# An antibody against the RRM domain of hnRNP M

The target is an RRM domain of human heterogeneous nuclear ribonucleoprotein M: STVFVANLDYKVGWKKLKEVFSMAGVVVRADILEDKDGKSRGIGTVTFEQSIEAVQAISMFNGQLLFDRPMHVKMDER

The starting antibody Fv, numbered sequentially along each chain, is: VH: QVQLVQSGAEVKKPGASVKVSCKASGYSSSLRFINWVRQAPGQGLEWMGEIIWQIDFAYYDEKFQGRVTMTRDTSISTAYMELSRLRSDDTAVYYCARSDLLDEDAFPYWGQGTTVTVSS VL: DIQMTQSPSFLSASVGDRVTITCRASQSIKTYLAWYQQKPEKAPKRLIYKASYLQSGVPSRFSGSGSGTEFTLTISSLQPEDFATYYCQQIRENPYTFGQGTKLEIK

Predicted structure:
Amino acid sequence: STVFVANLDYKVGWKKLKEVFSMAGVVVRADILEDKDGKSRGIGTVTFEQSIEAVQAISMFNGQLLFDRPMHVKMDER
Amino acid sequence: QVQLVQSGAEVKKPGASVKVSCKASGYSSSLRFINWVRQAPGQGLEWMGEIIWQIDFAYYDEKFQGRVTMTRDTSISTAYMELSRLRSDDTAVYYCARSDLLDEDAFPYWGQGTTVTVSS
Amino acid sequence: DIQMTQSPSFLSASVGDRVTITCRASQSIKTYLAWYQQKPEKAPKRLIYKASYLQSGVPSRFSGSGSGTEFTLTISSLQPEDFATYYCQQIRENPYTFGQGTKLEIK
């Protein structure tokens, strides 16, 4: 029930990510991924309560702009 | 452990396209980045872009935007770099290099290189 | 984009010499810098990461230092196998640019 979100503006923190993706469902957790030194690569994850909400998030947000950058949203199939 | 094995040398005419493959073996528990770096004869290293393996999303140097496409096929553990509208100054050795998000400290793993010659 | 400038472009030295190569960034890259060694017709090999951390298996005669905009690679006692081209690379932000290289030749 988790999606990856790529091509994020570096200004996007976990709070903004959760705010935006809450439109698709109940967000349990939102994270901005960092390397071991705390550097962001513009990649995050969003975990929903239900897998259907994650599918909906992909439909709603893949290709949509956030801070003038089109988000790339894909199911975490790991 | 981690090995990157690239496709063989290519000879192309101006205006054609080339697609170089990079078979990337080895396990990673974090996000894997496959980078492409080229080196013209007698010249330095030039970063071209990276693809995020698990996400299938690529960032390109603006210099190559519109001519380069980076993809991957998870079923055969292979990344690809395709460069279109080739010019003579695209003659170079093309390398793939791998890094991982949590273990990444620049590019610890490199392929052997693929020579691409563009000649009329 | 962040420009990386190496100096010198060419360096001639003898076995046993101490060698220093400098890399300057056009803006701060903190410690997000790596050094590579490349021998003819071979892929680059990472020597140093995070500006100063030695890659496992690299001889201790290699060391790196610096932060911000100025960095150095030092070889304390040059060996015959060290004659190669050396590159710095910043990984603070894409595009992950390289310096132009320093060719180290036998005197």
């Amino acid at each position: 029930s988790t999606v990856f979100v790529a091509n994020l503006d570096y200004k996007v923190g976990w709070k903004k990510l959760k705010e935006v993706f809450s439109m698709a469902g109940v967000v349990v957790r939102a994270d901005i991924l960092e390397d071991k030194d705390g550097k962001s690569r513009g990649i995050g994850t969003v975990t929903f309560e239900q897998s259907i909400e994650a599918v909906q998030a992909i439909s709603m947000f893949n290709g949509q702009l956030l801070f003038d950058r089109p988000m790339h949203v894909k199911m975490d199939e790991r | 452990q981690v090995q990157l094995v690239q496709s063989g040398a290519e000879v192309k005419k101006p205006g054609a396209s080339v697609k170089v493959s990079c078979k990337a073996s080895g396990y990673s528990s974090s996000l894997r980045f496959i980078n492409w770096v080229r080196q013209a004869p007698g010249q330095g290293l030039e970063w071209m872009g990276e693809i995020i393996w698990q996400i299938d999303f690529a960032y390109y140097d603006e210099k190559f935007q519109g001519r380069v496409t980076m993809t991957r096929d998870t079923s055969i553990s292979t990344a690809y770099m395709e460069l279109s509208r080739l010019r003579s100054d695209d003659t170079a050795v093309y390398y793939c290099a791998r890094s991982d998000l949590l273990d990444e400290d620049a590019f610890p793993y490199w392929g052997q290189g693929t020579t691409v010659t563009v000649s009329s | 984009d962040i420009q990386m400038t190496q100096s010198p472009s060419f360096l001639s030295a003898s076995v046993g010499d101490r060698v220093t190569i400098t890399c300057r960034a056009s803006q701060s890259i903190k410690t997000y810098l790596a050094w590579y060694q490349q021998k003819p017709e071979k892929a680059p090999k990472r020597l140093i990461y995070k500006a100063s951390y030695l890659q496992s298996g690299v001889p201790s005669r290699f060391s790196g230092s610096g932060s911000g905009t100025e960095f150095t690679l030092t070889i304390s006692s040059l060996q015959p196998e060290d004659f190669a081209t050396y590159y710095c690379q910043q990984i603070r932000e894409n595009p992950y640019t390289f310096g132009q290289g320093t060719k180290l030749e036998i005197k």

Every structure and binding outcome here comes from computation rather than measurement.

## The light-chain loops and CDR-H1

Does the variant with light-chain edits L:p.Tyr32Ile and L:p.Arg92Tyr show enhanced affinity over the start? No, predicted affinity is comparable, so the start remains the running best. L:Ile32 lies against the target's Asp37 and Lys39 as the tyrosine does (target residues carry no prefix). L:Tyr92 rests on Lys39, which the arginine only grazes.

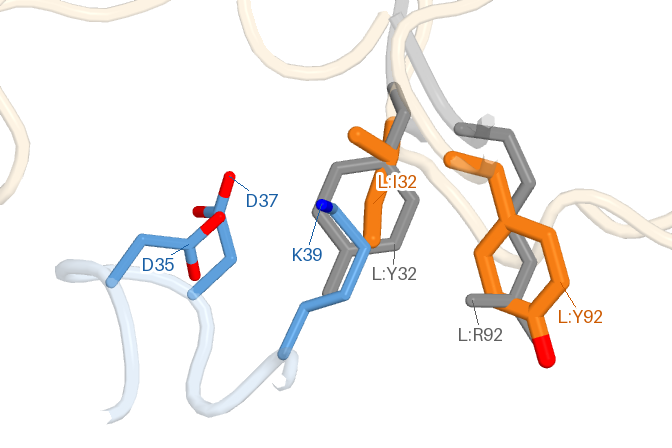
L:p.Tyr32Ile and L:p.Arg92Tyr, with old side chains gray, new ones orange, and target Asp35, Asp37 and Lys39 blue. Throughout, dashed lines are the polar contacts of just the one model drawn; a bond that most other predictions lack is treated as absent in the text.

Would the heavy-chain edits H:p.Phe33Asp and H:p.Asp56Thr help or hurt the interaction? They are predicted to hurt badly, leaving no reliable binding geometry. H:Phe33 normally covers Arg41 and Ile43, while H:Asp56 just brushes His72. Losing the aromatic surface is the likelier cause, though the edits are not separated.

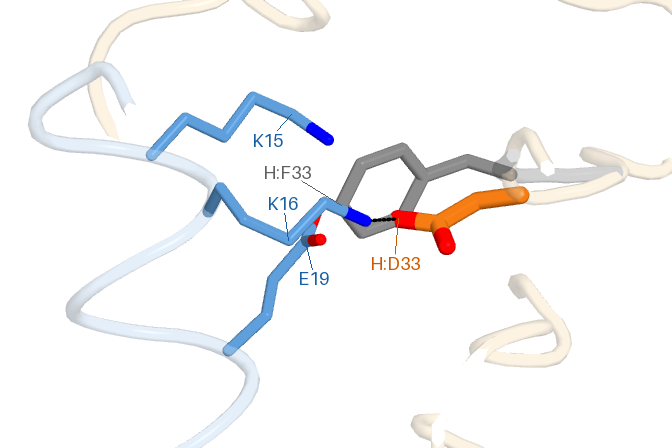
H:p.Phe33Asp, with the earlier binder superimposed, and target Lys15, Lys16 and Glu19.

Should H:p.Leu31Tyr bind worse than the running best? Yes, far worse by prediction. The leucine nestles against hydrophobic Phe4, Leu33 and Ile43, whereas the tyrosine variant cannot be placed with confidence. A longer, polar-tipped ring may not fit this patch.

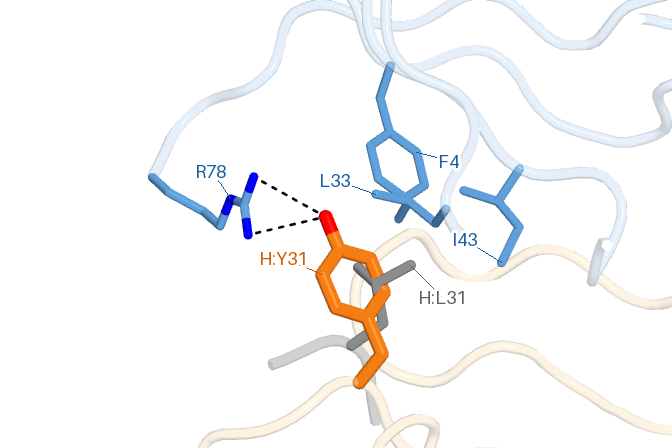
H:p.Leu31Tyr with target Phe4, Leu33, Ile43 and Arg78.

## CDR-L3 and the Lys39 loop

Do H:p.Glu104Asp and L:p.Arg92Asp tend to improve or spoil binding? They improve predicted binding, and both enter the running best. L:Asp92 replaces a positive charge beside Lys39 with a salt bridge, and its backbone takes over from L:Ile91 in hydrogen bonding to that lysine. Neither residue at H:104 holds a steady contact, so L:92 offers the readier explanation without being isolated.

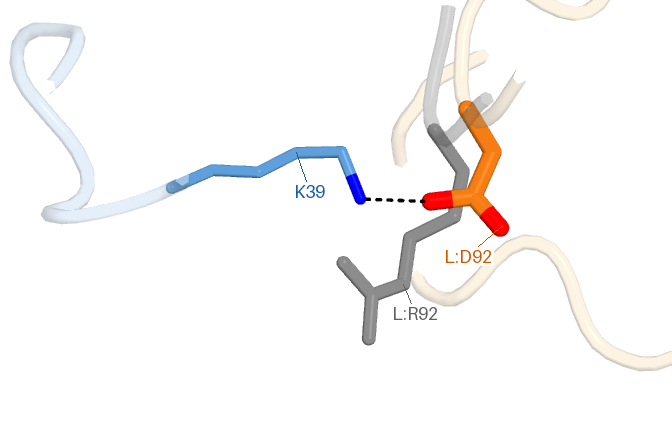
L:p.Arg92Asp with target Lys39.

Does L:p.Asp92Tyr show enhanced affinity over the running best? Yes, predicted affinity rises, and the tyrosine is carried forward. It keeps the backbone hydrogen bond to Lys39 and trades the salt bridge for packing, plausibly because lysine's long hydrocarbon stem suits a ring. Nearby, L:Tyr32 gains a hydrogen bond to Asp35 and L:Lys30 no longer sits close to like-charged Lys39, although L:Lys50 loses its salt bridge to Asp37.

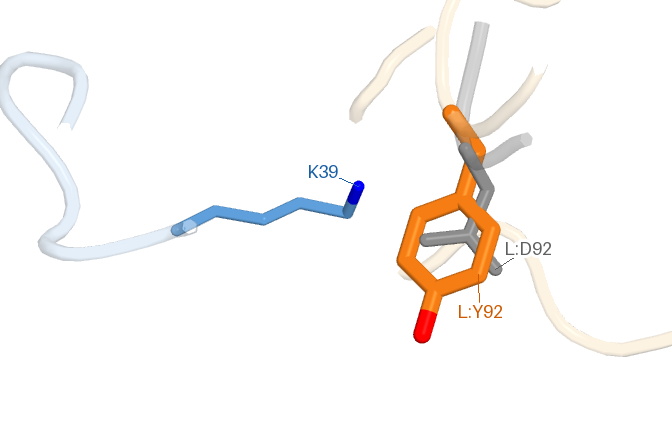
L:p.Asp92Tyr with target Lys39.

Would H:p.Asp103Ser, L:p.Ile91Asp and L:p.Tyr92Asp help or hurt? They hurt modelled binding. L:Asp92 restores the Lys39 salt bridge, while H:103 still only skims Lys36 and L:91 has no steady partner. Other salt bridges form, but H:Leu31, H:Tyr59 and H:Leu101 lose packing against Leu33, Asn7 and Glu34 respectively, which may outweigh them.

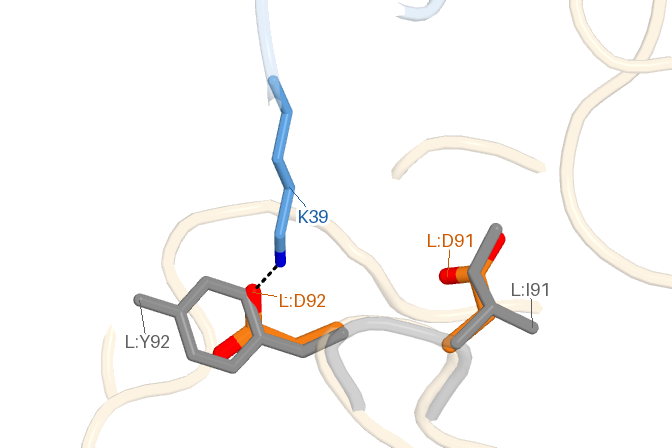
L:p.Tyr92Asp and L:p.Ile91Asp with target Lys39.

Should the variant with H:p.Leu102Val, L:p.Tyr32Lys and L:p.Tyr92Pro bind worse than the running best? Yes, it is predicted to be much worse, with no dependable pose. The original residues line the loop at Asp35, Lys36 and Lys39. Lysine could repel Lys39, proline could distort the hydrogen-bonding backbone, and valine has less reach, but their shares are unknown.

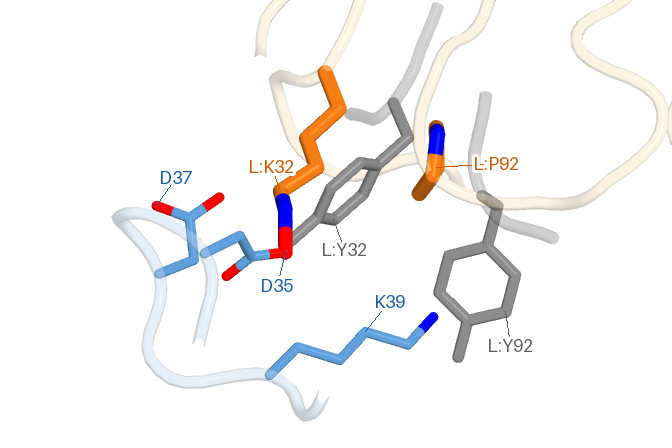
L:p.Tyr32Lys and L:p.Tyr92Pro with target Asp35, Asp37 and Lys39.

Do L:p.Ile91Asp and L:p.Tyr92Asp, without the serine edit, improve or spoil binding? They seem to do neither in the prediction, and the running best stands. Salt bridges from L:Asp92 to Lys39, L:Lys50 to Asp37 and H:Asp105 to Lys36 may offset the lost tyrosine packing and the lost hydrogen bond between L:Tyr32 and Asp35.

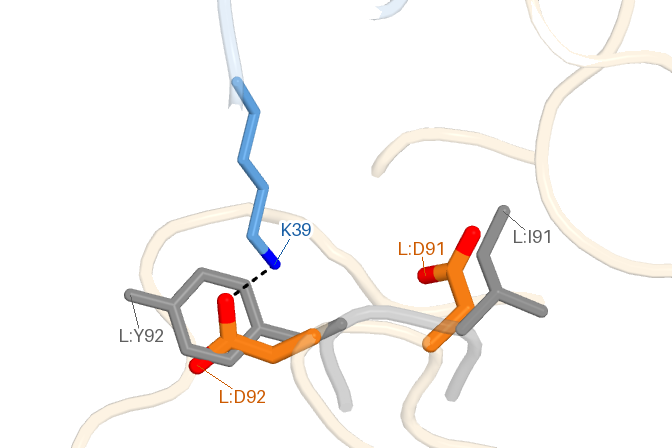
The pair L:p.Tyr92Asp and L:p.Ile91Asp beside target Lys39.

## The heavy-chain loops and the target's sheet

Does the H:p.Gln54Glu and H:p.Asp56Gly variant show enhanced affinity? No, computed affinity is comparable, and neither edit is kept. Glutamate lies against Phe4 and Arg78 just as glutamine does, while glycine gives up the aspartate's contact with Lys74. New salt bridges elsewhere bring no clear net gain.

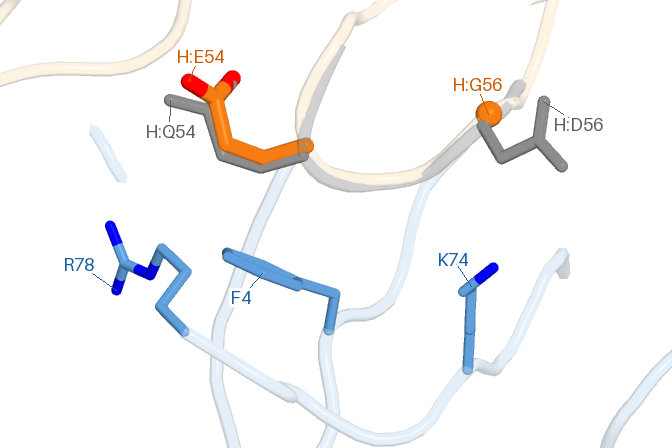
H:p.Gln54Glu and H:p.Asp56Gly with target Phe4, Lys74 and Arg78.

Would H:p.Ile55Trp and H:p.Leu102Ala help or hurt? They hurt greatly in the model, and the antibody docks differently. In the running best, H:Ile55 sits on Phe4 and Ala6, and H:Leu102 engages Asp35 and Lys36. Now the tryptophan meets Val20, Met23 and Phe61, and the alanine's backbone hydrogen bonds to Lys16. The original site may lack room for so large a ring.

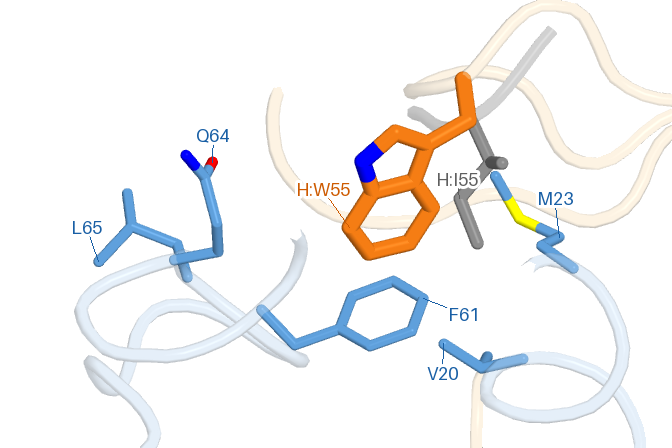
H:p.Ile55Trp, with the earlier binder superimposed, and target Val20, Met23 and Phe61.

Should the variant with H:p.Gln54Glu, L:p.Tyr53Thr and L:p.Tyr92Asp bind worse? No, it is expected to bind slightly better, and it becomes the running best. H:Glu54 stays against Phe4 and Arg78, and L:53 has no steady contact before or after. Salt bridges return between L:Asp92 and Lys39 and between L:Lys50 and Asp37, while L:Tyr32 loses its hydrogen bond. Since tyrosine outranks aspartate at L:92 in isolation, these contacts do not fully explain the small gain.

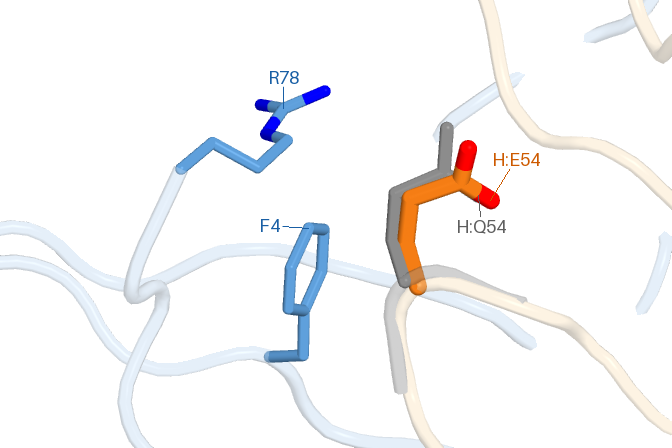
H:p.Gln54Glu with target Phe4 and Arg78.

Does H:p.Asp103Ser alone tend to improve or spoil binding? It is predicted to do neither, so the aspartate stays. Both side chains hardly reach Lys36, suggesting that this charge matters little in the present background.

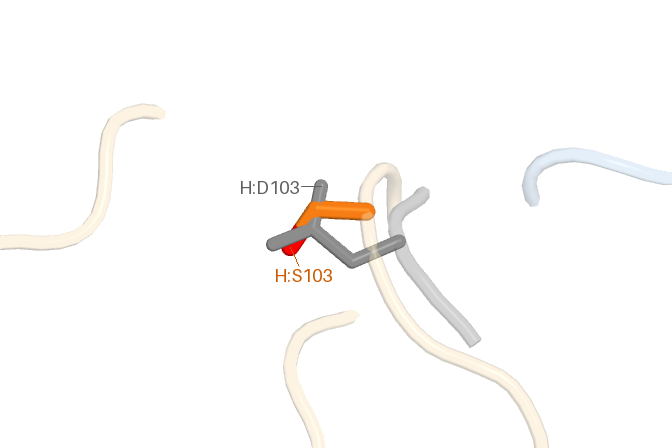
H:p.Asp103Ser, with no target residue near enough to draw.

Does H:p.Glu54Trp show enhanced affinity over the running best? No, predicted affinity is sharply diminished. Glutamate fits against Phe4 and Arg78, but tryptophan yields no trustworthy pose. Because neutral glutamine is also accommodated here, bulk is a likelier problem than lost charge.

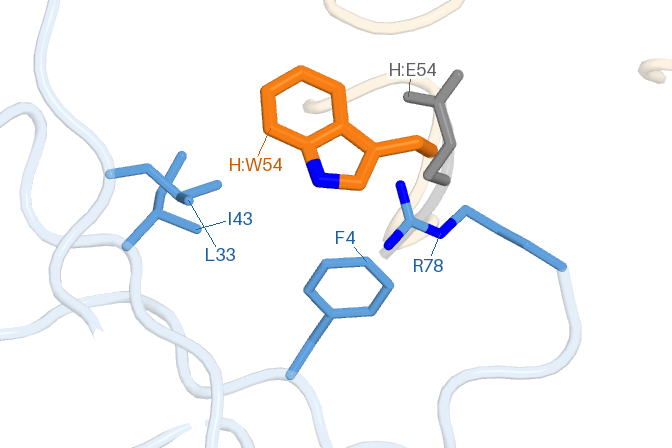
H:p.Glu54Trp with target Phe4, Leu33, Ile43 and Arg78.

Would H:p.Glu50Asp, H:p.Glu54Phe and H:p.Ile55Val help or hurt? They severely hurt predicted binding and leave the placement uncertain. Shortening H:Glu50 could break its salt bridge to Arg41, and trimming H:Ile55 could loosen its fit on Phe4 and Ala6. Phenylalanine also puts another ring at H:54, so any of the edits might contribute.

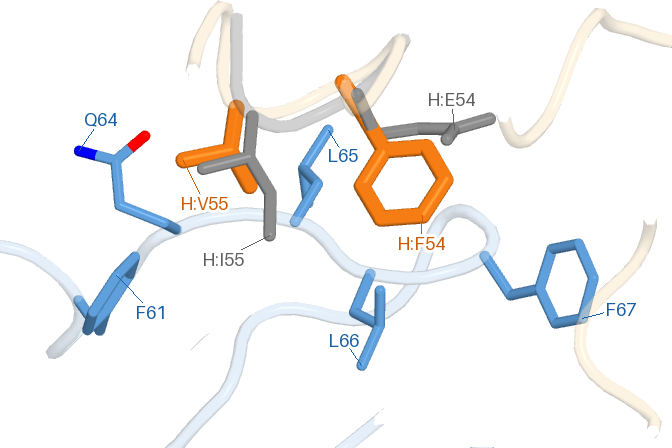
H:p.Ile55Val and H:p.Glu54Phe, with the earlier binder superimposed, and target Phe61, Gln64, Leu65, Leu66 and Phe67.

## CDR-H3 and CDR-L3 around Arg41

Should the variant with H:p.Phe57His, H:p.Ser99Trp and H:p.Leu101Asn bind worse than the running best? Yes, far worse in the prediction, which settles on no convincing pose. H:Phe57 ordinarily covers Ala6, Asn7 and His72, and H:Leu101 lies along Glu34 and Asp35. Both become more polar, while tryptophan may crowd the spot where little H:Ser99 grazes Arg41.

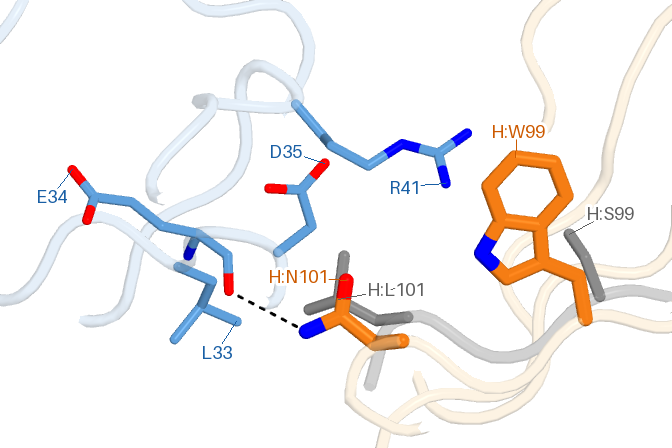
H:p.Leu101Asn and H:p.Ser99Trp with target Leu33, Glu34, Asp35 and Arg41.

Do H:p.Asp104Glu, L:p.Tyr32Ile and L:p.Asn94Arg improve or spoil binding? They tend to spoil it in the model. H:104 loses a glancing contact with Lys36, and L:32 remains on Lys39. Unlike the asparagine, L:Arg94 hydrogen bonds to Tyr10 and the Arg41 backbone, but it brings positive charge near Arg41. Lost packing of H:Glu54 on Phe4 and H:Ile55 on Ala6 may contribute to the decline.

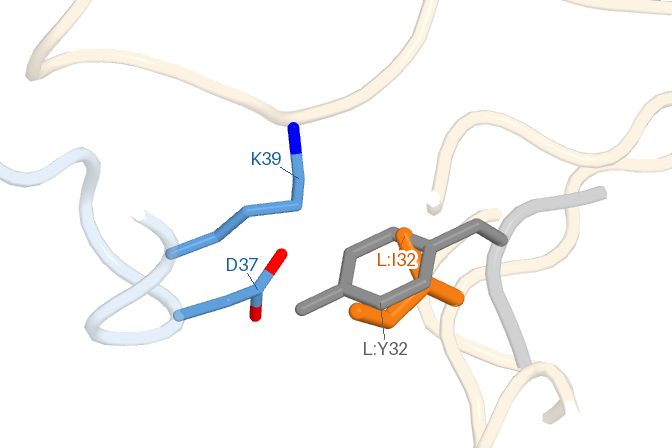
L:p.Tyr32Ile with target Asp37 and Lys39.

Does the variant with H:p.Glu54Gln, H:p.Leu102Asp and L:p.Asp92Tyr show enhanced affinity? No, computed affinity is diminished. L:Tyr92 rests on Lys39 again, but H:Gln54 only brushes Phe4 and Lys74. H:Asp102 gains a backbone hydrogen bond to Lys36 while losing the leucine's packing on Asp35, and H:Leu101 lets go of Glu34 and Asp35. The glutamine and tyrosine both belong to an earlier running best, so suspicion falls on the new acid beside this acidic stretch.

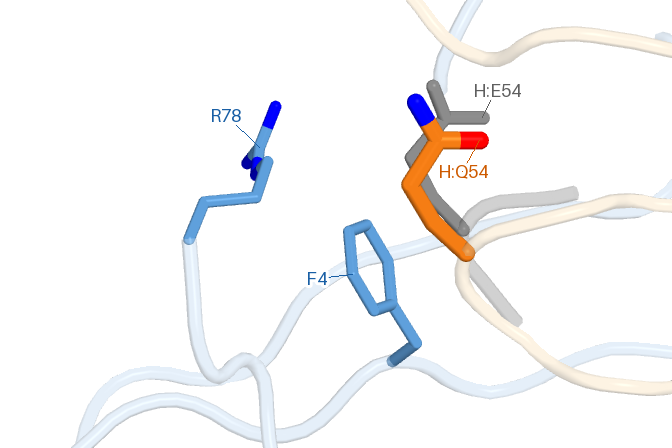
H:p.Glu54Gln with target Phe4 and Arg78.

Would L:p.Asn94Arg by itself help or hurt? Neither, really, according to the prediction, and it is not kept. Where asparagine has no lasting contact, arginine hydrogen bonds to the Arg41 backbone, a benefit that repulsion between the arginines may cancel. This edit alone therefore does not account for the decline seen with its earlier companions.

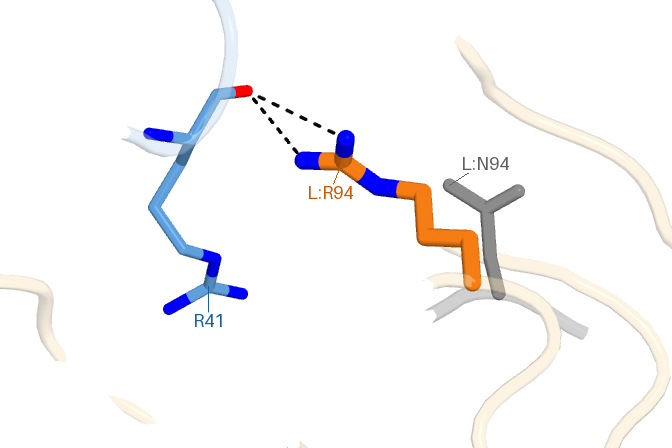
L:p.Asn94Arg with target Arg41.

Should the H:p.Leu101Tyr and L:p.Tyr96Trp variant bind worse than the running best? Yes, it is predicted to bind worse. H:Tyr101 extends the leucine's packing and hydrogen bonds to the backbones of Leu33, Lys39 and Arg41. However, L:Trp96 merely leans on Arg41 where tyrosine hydrogen bonds to it, H:Phe33 loses contact with Ile43, and H:Glu54 with Phe4. The added contacts apparently cannot repay those losses.

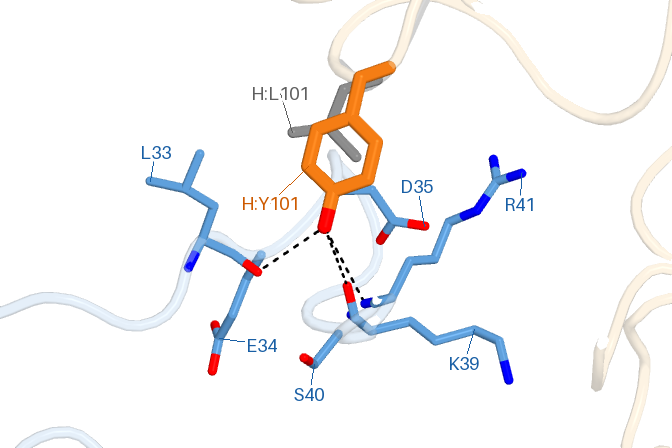
H:p.Leu101Tyr with target Leu33, Glu34, Asp35, Lys39, Ser40 and Arg41.

## The whole interface

The best design overall carries H:p.Gln54Glu, H:p.Glu104Asp, L:p.Tyr53Thr and L:p.Arg92Asp. It is predicted to bind far better than the start, with moderate confidence in the modelled interface.

Its sequence is: VH: QVQLVQSGAEVKKPGASVKVSCKASGYSSSLRFINWVRQAPGQGLEWMGEIIWEIDFAYYDEKFQGRVTMTRDTSISTAYMELSRLRSDDTAVYYCARSDLLDDDAFPYWGQGTTVTVSS VL: DIQMTQSPSFLSASVGDRVTITCRASQSIKTYLAWYQQKPEKAPKRLIYKASTLQSGVPSRFSGSGSGTEFTLTISSLQPEDFATYYCQQIDENPYTFGQGTKLEIK

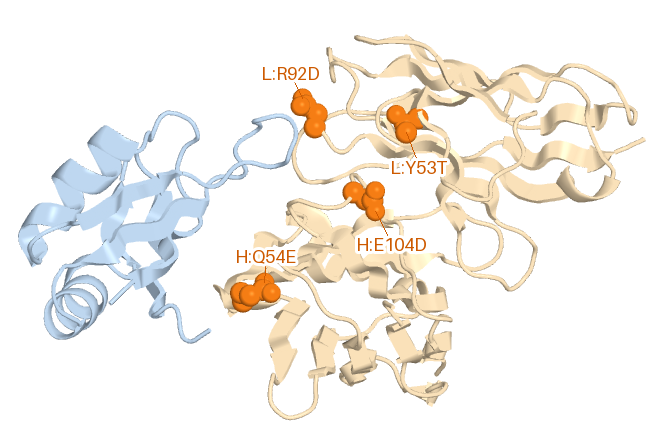
The final complex, with the target pale blue, the binder pale orange and side chains that differ from the start as orange spheres.

Across the target's sheet, the predictions favor closely fitted hydrophobic side chains: aliphatic H:Leu31, H:Ile52 and H:Ile55, and aromatic H:Phe33 and H:Phe57. Beside Phe4 and Arg78, they favor a flexible glutamate or glutamine at H:54. Around Arg41, they favor keeping the H:Glu50 salt bridge and the L:Tyr96 hydrogen bond, though both are tested only alongside other edits.

Along the target's loop, the favored designs keep leucines at H:101 and H:102 and tyrosine at L:32. They meet Lys39 with tyrosine or aspartate at L:92, either of which allows a backbone hydrogen bond.

The predictions argue most directly against tyrosine at H:31 and tryptophan at H:54. Combined edits also caution against tryptophan at H:55, acids at H:33 or H:102, and lysine at L:32 together with proline at L:92. Extra hydrogen bonds and salt bridges appear to offer little when they come at the cost of existing packing.